# A nanobody against a single-stranded DNA-binding protein

The starting nanobody lay across the strands of a single-stranded DNA-binding protein from Oscillospiraceae and also engaged its acidic C-terminal tail. All structures and outcomes here were computed, and none was measured.

Target: MLNVVALMGRMVKDPDLRTTQSGISVTSFTLAVDRSYVKQGEERQCDFIDVVCWRGQADFVCKYFSKGQLIAVQGSIQTRTYTDRDGNKRKAVEIVADQVHFAEPKRDTSNKNTYGTAPYKPDIEADESDFSEVTSDDLPF

Starting nanobody: EVQLVESGGGLVQTGDSLRLSCAASGSSIEDYRMAWFRQAPGKQRELVARVDLRDNTDYADFAKVRFTISRDTAKQTVYLQMSSLRPEDTAVYYCAVKEAIIVYWGQGTQVTVSS

This is the structural model for those sequences.
């Protein structure tokens, strides 16, 4: 079935390479993705989107990408269920990369980040959705 | 890997103020989403306050006026300033950070508010 995600954004922090119990490489990272729409009188806004990379893609990302660098990701949206520390069943919705690409032209790198300089804070009631309980033991593999 | 240690809990009286601290080690806290949660006996863990990657803060309704989340990057510490404490605020308070999809939790600090 069709399930495709394409993203291009800047790394929020350096990615950390992790290894599952079975020896499989994994990394996850957050991309700052600029919105093309900017309301009249407002500064640029961006979305912070989490991505998971496995195996060779995880190794590649951790070797070649760092904080502030532009990266392109092609992947899919996947769900998984888990039991949190309170015994409640939870659902995680994740973007899993199939391929990653360099997205910056061959030039001097700049660590100046132009994303998200204007504050934007919707008046949203706080909830637990941003802090779903996920540990390295909860990762597949 | 991030390790979190909460402190500053204790026994206080109704109307008192208390500041909880969460010391982080292993990485820079400005690169994480951060939050305080609490769990009263027999209840589910609930969000108290959070700060996102842009330093925007959000609060649960019960905390909106009385509590303030903040962080000190020089000390690698997240704070929860609590004022006008009430007996219903009695709970174990947990610090949490989110690194992309992975959440790290502290061990918790007990806050007890007596009448």
């Amino acid at each position: 079935m069709l399930n495709v995600v394409a993203l291009m954004g800047r790394m929020v922090k350096d990615p950390d390479l992790r290894t599952t119990q079975s020896g499989i490489s994994v990394t996850s990272f957050t991309l700052a993705v600029d919105r093309s729409y900017v309301k009249q009188g407002e500064e640029r806004q961006c979305d912070f989107i989490d991505v998971v990379c496995w195996r060779g893609q995880a190794d590649f990302v951790c070797k070649y990408f760092s904080k502030g660098q532009l990266i392109a990701v092609q992947g899919s949206i996947q769900t998984r269920t888990y039991t949190d520390r309170d015994g409640n069943k939870r659902k995680a919705v994740e973007i899993v990369a199939d391929q990653v690409h360099f997205a910056e032209p061959k030039r001097d790198t700049s660590n100046k980040n132009t994303y998200g300089t204007a504050p934007y804070k919707p008046d949203i009631e706080a909830d637990e959705s941003d802090f779903s309980e996920v540990t390295s033991d909860d990762l597949p593999f | 890997e991030v390790q979190l240690v909460e402190s500053g809990g204790g026994l206080v009286q109704t109307g008192d103020s208390l500041r909880l601290s969460c010391a982080a080690s292993g990485s820079s806290i400005e690169d994480y989403r951060m939050a305080w949660f609490r769990q009263a006996p027999g209840k589910q863990r609930e969000l108290v306050a959070r700060v996102d990657l842009r330093d925007n803060t959000d609060y649960a309704d019960f905390a909106k006026v009385r509590f303030t989340i903040s962080r000190d990057t020089a000390k690698q510490t997240v704070y929860l300033q609590m004022s006008s404490l009430r007996p219903e605020d009695t709970a174990v308070y947990y610090c949490a950070v989110k690194e992309a999809i992975i959440v790290y939790w502290g061990q918790g600090t007990q806050v007890t508010v007596s009448s």

Numbering is sequential along each chain, and residues are the nanobody's unless marked as the target's. CDR1 met target K13, K67 and D50, CDR2 covered target V12 and F48, and CDR3 reached target R18, S28 and V52. Framework and CDR side chains surrounded target F131.

## The CDR2 patch and the lysine edge

The first mutant combined L53W and T57F. L53 had rested on target V12 and F48, while T57 had no lasting contact. It scored far below the start and could not be placed reliably. Tryptophan may have been too bulky, though T57F could also have contributed.

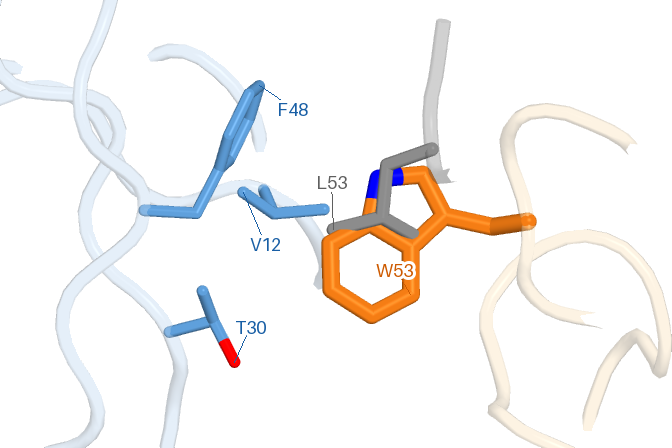
L53W near target V12, T30 and F48, with the old side chain gray, the new orange and the target's residues blue. The close-ups each come from a single predicted structure, whose polar contacts are dashed; the text follows the consensus of the predictions, so the two can differ.

Next came Y32D, K98R and E99D. Y32 had touched target K13, K98 had met target D130 and F131, and E99 had paired with target K13 and R18 close to the acidic target D16. The result was a large predicted gain, and this became the running best. In a shifted pose, D32 and D99 both formed salt bridges with target K13, while R98 bridged to target D50 and held target L139 and F141. Better charge pairing and a new grip on the tail probably helped, but no replacement could be credited alone.

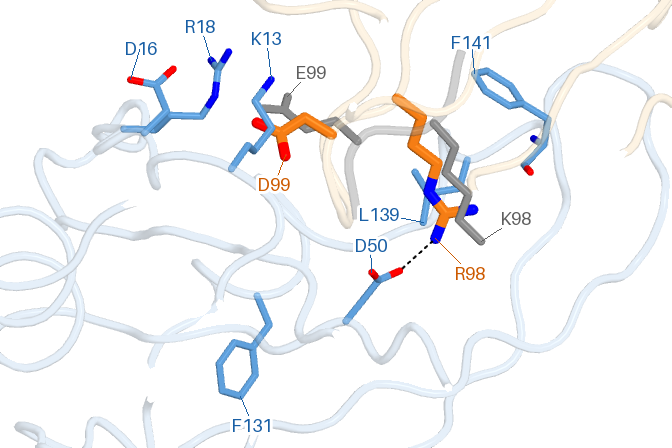
K98R and E99D with target K13, D16, R18, D50, L139 and F141.

D31E and R54K conserved charge. D31 had paired with target K67, and R54 had lain against target F48 while hydrogen-bonding to the backbone of target C46. This mutant scored below the running best. The pose moved, but those contacts survived, leaving the loss unexplained.

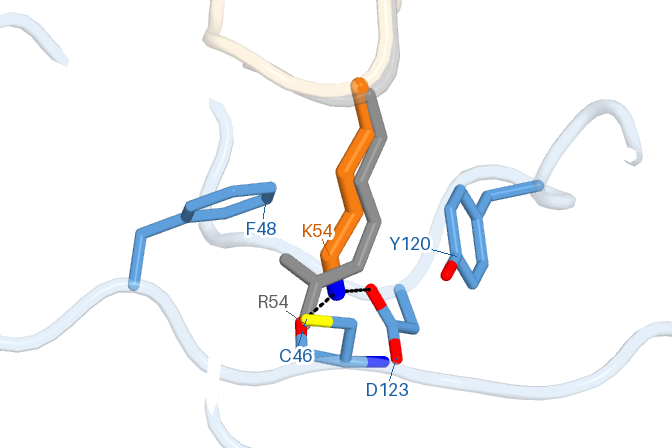
R54K near target C46 and F48, with the old binder laid onto the new pose.

## CDR3 between the strands and the tail

R98K and Y104W replaced the arginine linking target D50 to the tail and a tyrosine hydrogen-bonded to target R18. Together they were predicted to weaken binding greatly, and no dependable pose emerged. Lysine may have lacked the broad guanidinium group needed to serve both target D50 and F141, although the larger ring at 104 was another suspect.

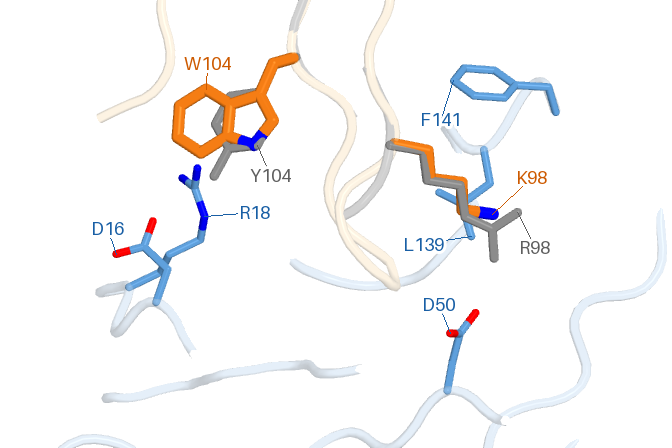
R98K and Y104W overlaid on the earlier pose, near target R18, D50 and F141.

Another mutant carried L53P, V97P and V103I. L53 had contacted target F48, and both valines had only grazed the tail. A large predicted loss followed, with the placement uncertain. Proline removes a backbone hydrogen-bond donor and restricts the chain, so two of them may have distorted the loops.

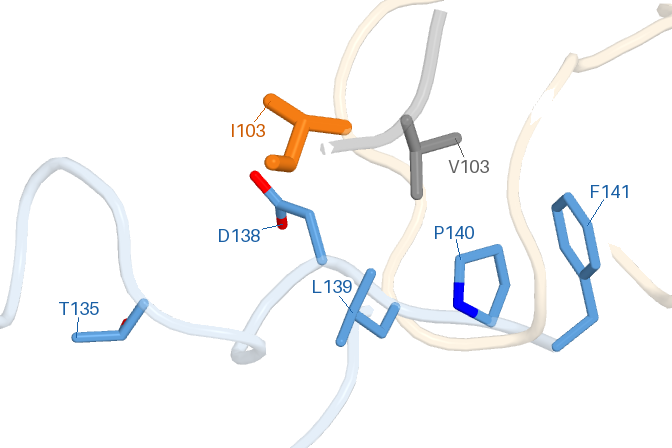
V103I overlaid on the earlier pose, near target L139, P140 and F141.

M34V altered a residue that brushed target F141, and I102K one that leaned on target R18. The pair scored far below the running best, without a convincing pose. Lysine beside the target's arginine could have been repelled, while valine might have underfilled the nanobody's core.

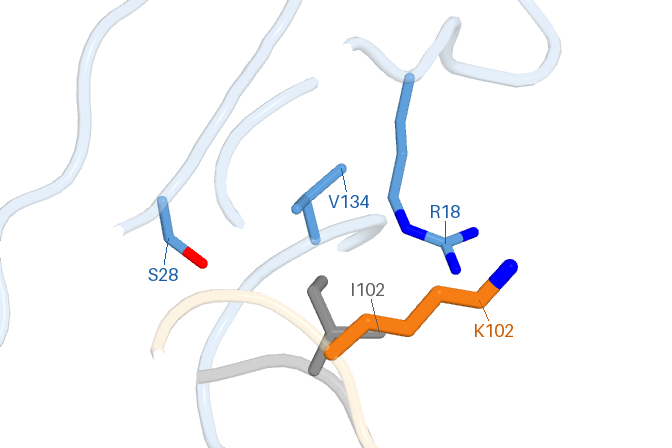
I102K overlaid on the earlier pose, near target R18, S28 and V134.

R98V was tried with A100R. R98 had joined target D50 to the tail, and A100 had nestled against target S28, F29 and D50. The predicted loss was large, and the model could not settle the complex. Valine could make no salt bridge, and arginine probably overfilled the alanine's space.

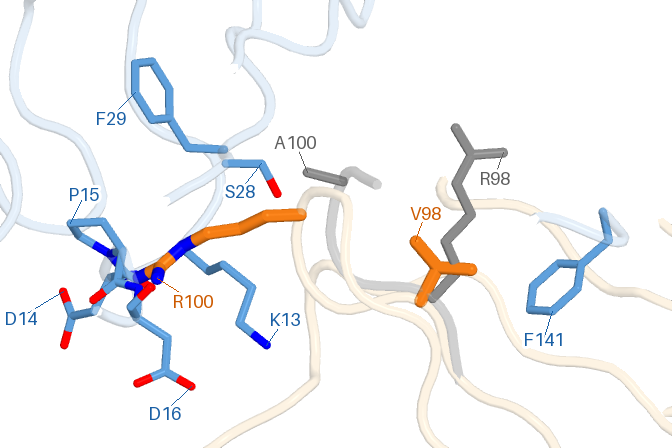
R98V and A100R overlaid on the earlier pose, near target S28, F29 and F141.

I101M and V103T replaced two branched side chains, the first touching target S28 and V52, the second skimming the tail. This mutant was predicted to strengthen binding and became the running best. M101 reached target S28, D50, E94 and T135, T103 met target F141, and both hydrogen-bonded through their backbones to target S136. Flexible methionine and polar threonine may together have seated the tail more closely along CDR3.

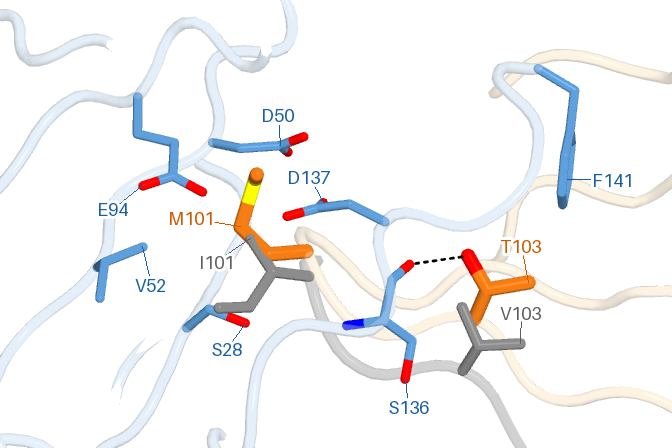
I101M and V103T with target S28, D50, V52, E94, S136 and F141.

## CDR1 and CDR2 along the target's face

D32T and D99E changed both aspartates paired with target K13. Binding was predicted to weaken sharply, and the pose was unresolved. Threonine removed one charge, and the longer glutamate may have positioned the other less well.

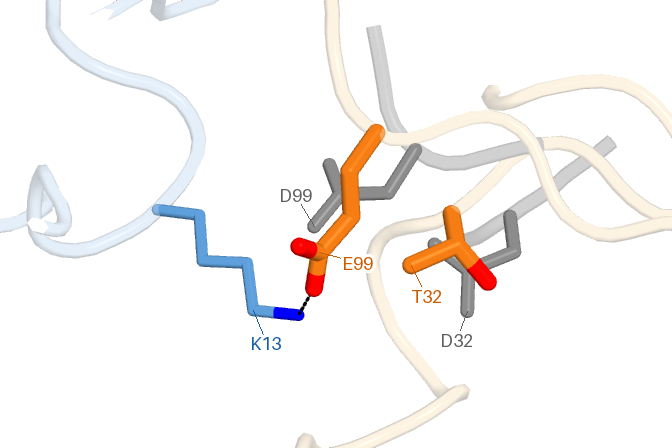
D32T and D99E beside target K13.

S27G and D32H addressed the same lysine, target K13, which had formed a hydrogen bond with S27 and a salt bridge with D32. The mutant fell far below the running best. G27 made no steady contact, H32 touched the lysine without a salt bridge, and the shifted pose cost R54 its polar contacts. Losing two polar partners of the lysine was a likely cause.

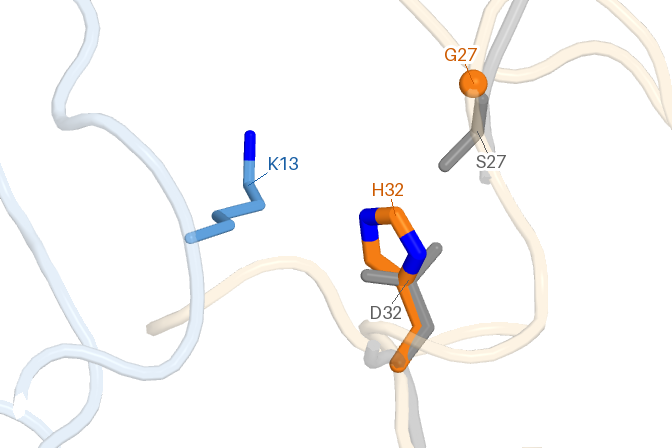
S27G and D32H near target K13, with the old binder laid onto the new pose.

S28A and L53I were modest replacements, at a serine just within reach of target K13 and the leucine on target F48. They brought a large predicted loss. A28 still grazed the lysine and I53 added target V12, but F37, R45 and T103 lost contacts with the tail. The local contacts did not explain that distant loosening.

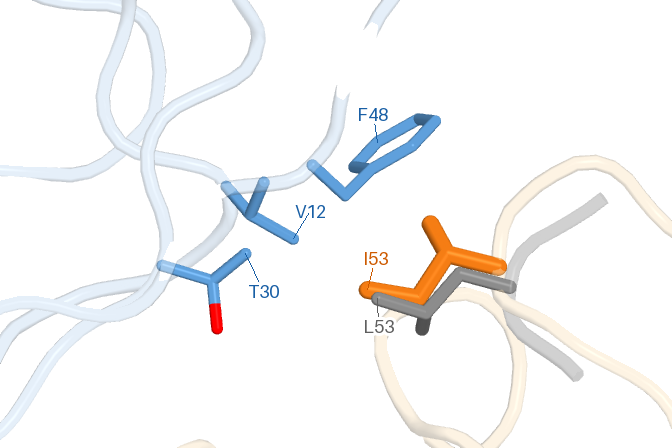
L53I beside target V12, T30 and F48.

In the mutant with R33L and L53M, the original arginine had paired with target D50 and touched target F141, and the leucine had covered target F48. It scored far below the running best, with no trustworthy placement. Leucine at 33 could not balance the aspartate's charge, a plausible cause, though methionine's share was unknown.

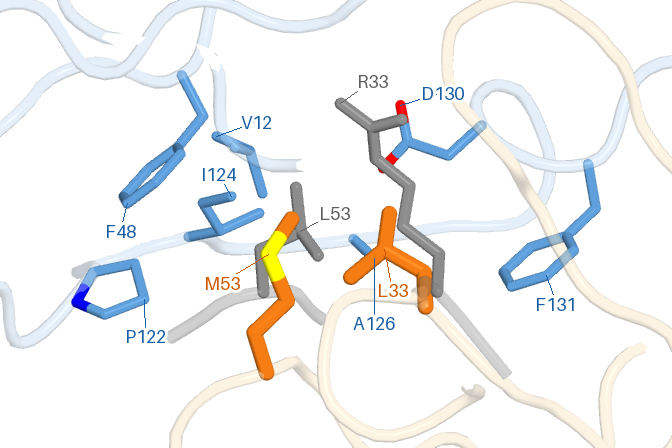
R33L and L53M with target V12, F48, D130 and F131.

R33K, R54M and A96I were then combined. R33 had bridged to target D50, R54 had engaged target C46, D47 and F48, and A96 had touched target F141. The predicted loss was again large and the pose indeterminate. Methionine gave up a charge, lysine offered fewer hydrogen bonds, and isoleucine may have crowded the tail's phenylalanine.

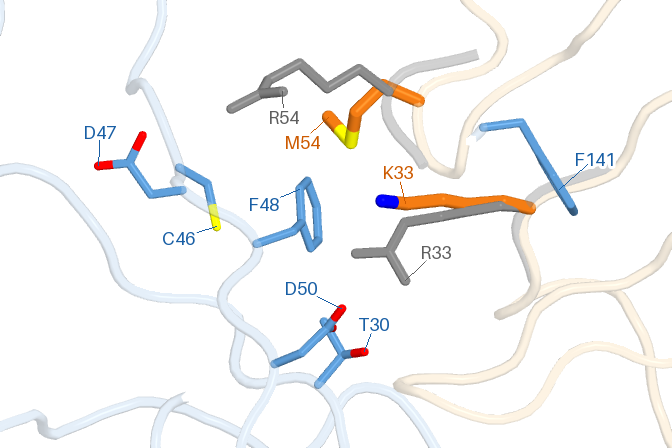
R33K and R54M overlaid on the earlier pose, near target C46, D47, F48, D50 and F141.

S28Y and L53R enlarged the serine near target K13 and put a charge in place of the leucine on target F48. They were predicted to weaken binding severely, leaving no credible pose. Arginine probably suited the hydrophobic patch poorly. Every mutant altering L53 had lost ground, though always with other replacements present.

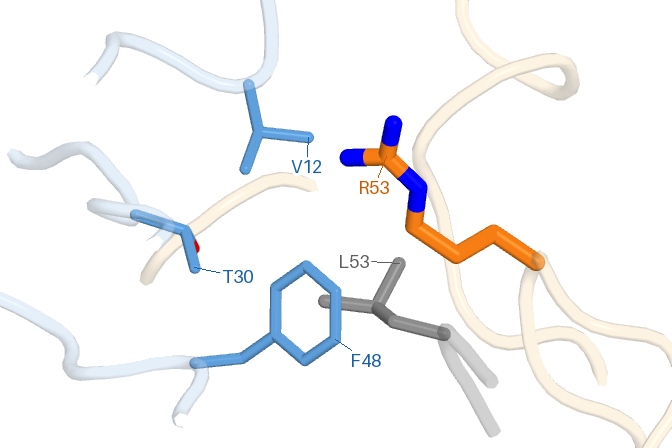
L53R overlaid on the earlier pose, near target V12, T30 and F48.

## Around target R18 and the tail's phenylalanine

T103N and Y104F changed a threonine contacting target S136 and F141 and removed the hydroxyl from the tyrosine bonded to target R18. The mutant scored far below the running best, and its placement was doubtful. Asparagine may have fitted the tail less well, and the hydroxyl's role could not be separated.

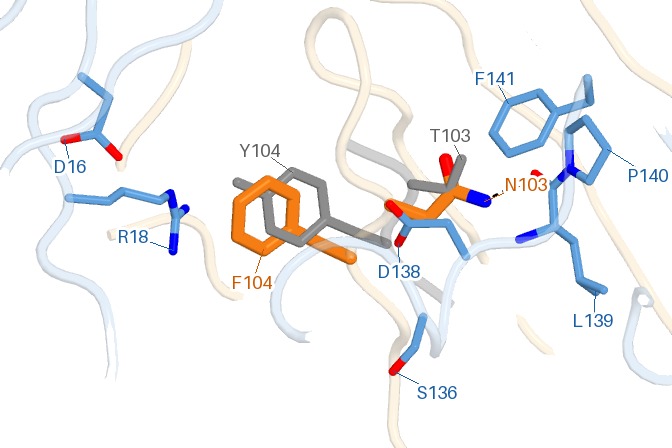
T103N and Y104F with target R18, S136 and F141.

I102F and Y104T moved the aromatic ring along CDR3. I102 had touched target R18, V134 and T135, and Y104 had hydrogen-bonded to target R18. A predicted gain made this the running best. F102 spread across target R18, T27, S28 and V134, while T104 had no persistent contact, so the tyrosine's hydrogen bond was dispensable here. The new ring probably covered the strand surface better, perhaps helped by its smaller neighbour.

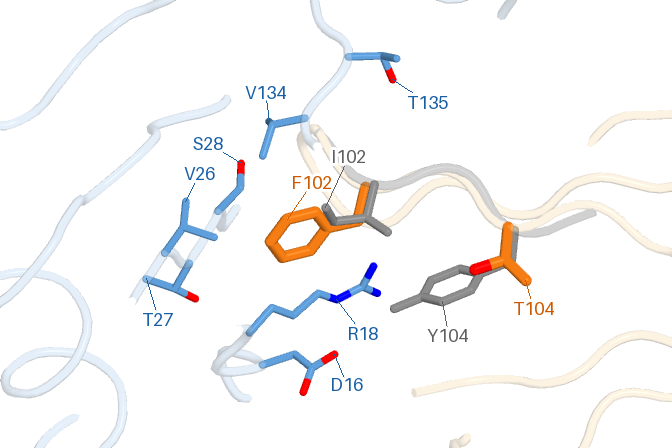
I102F and Y104T with target R18, T27, S28 and V134.

S28N, A35I and R50W each added bulk. The backbone of S28 had hydrogen-bonded to target K13, while A35 and R50 had flanked target F141. The outcome was a large predicted loss, with no reliable arrangement of the chains. Isoleucine and tryptophan may have filled the pocket that the phenylalanine needed.

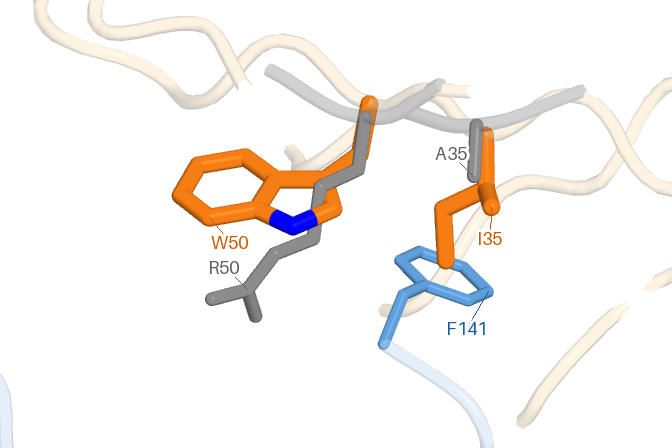
A35I and R50W overlaid on the earlier pose, beside target F141.

## What the target wants

The best design carried Y32D, K98R, E99D, I101M, I102F, V103T and Y104T. It scored far above the start, with a confidently modelled interface.

Final nanobody: EVQLVESGGGLVQTGDSLRLSCAASGSSIEDDRMAWFRQAPGKQRELVARVDLRDNTDYADFAKVRFTISRDTAKQTVYLQMSSLRPEDTAVYYCAVRDAMFTTWGQGTQVTVSS

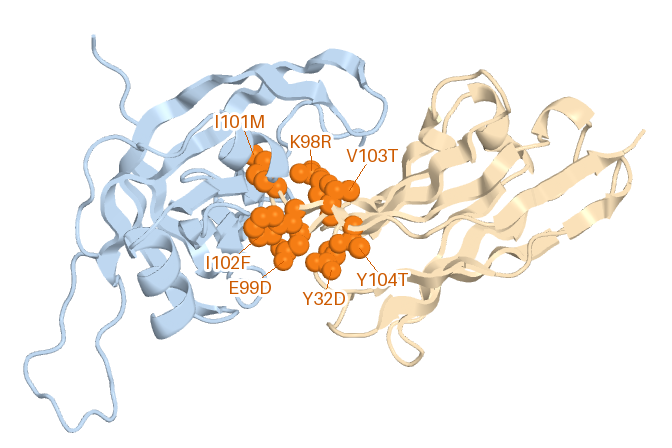
The final complex, with the target pale blue, the nanobody pale orange and side chains that differ from the start as orange spheres.

The predictions favored aspartates at 31, 32 and 99 along the edge bearing target K13 and K67, and arginines at 33 and 98 that paired with target D50 while touching target F141. That terminal phenylalanine sat among small A35 and A96, aromatic F37, R50 and T103. On the strands, they favored L53 and R54 over target F48, a small residue at 100, flexible methionine at 101, and phenylalanine at 102 beside target R18, accompanied by threonine at 104.

They disfavored losing these charges, trading the arginines for lysine, putting proline in the loops, placing a positive charge at 53, 100 or 102, and crowding the tail's pocket. Because replacements always came in groups, each single-position preference remained an inference.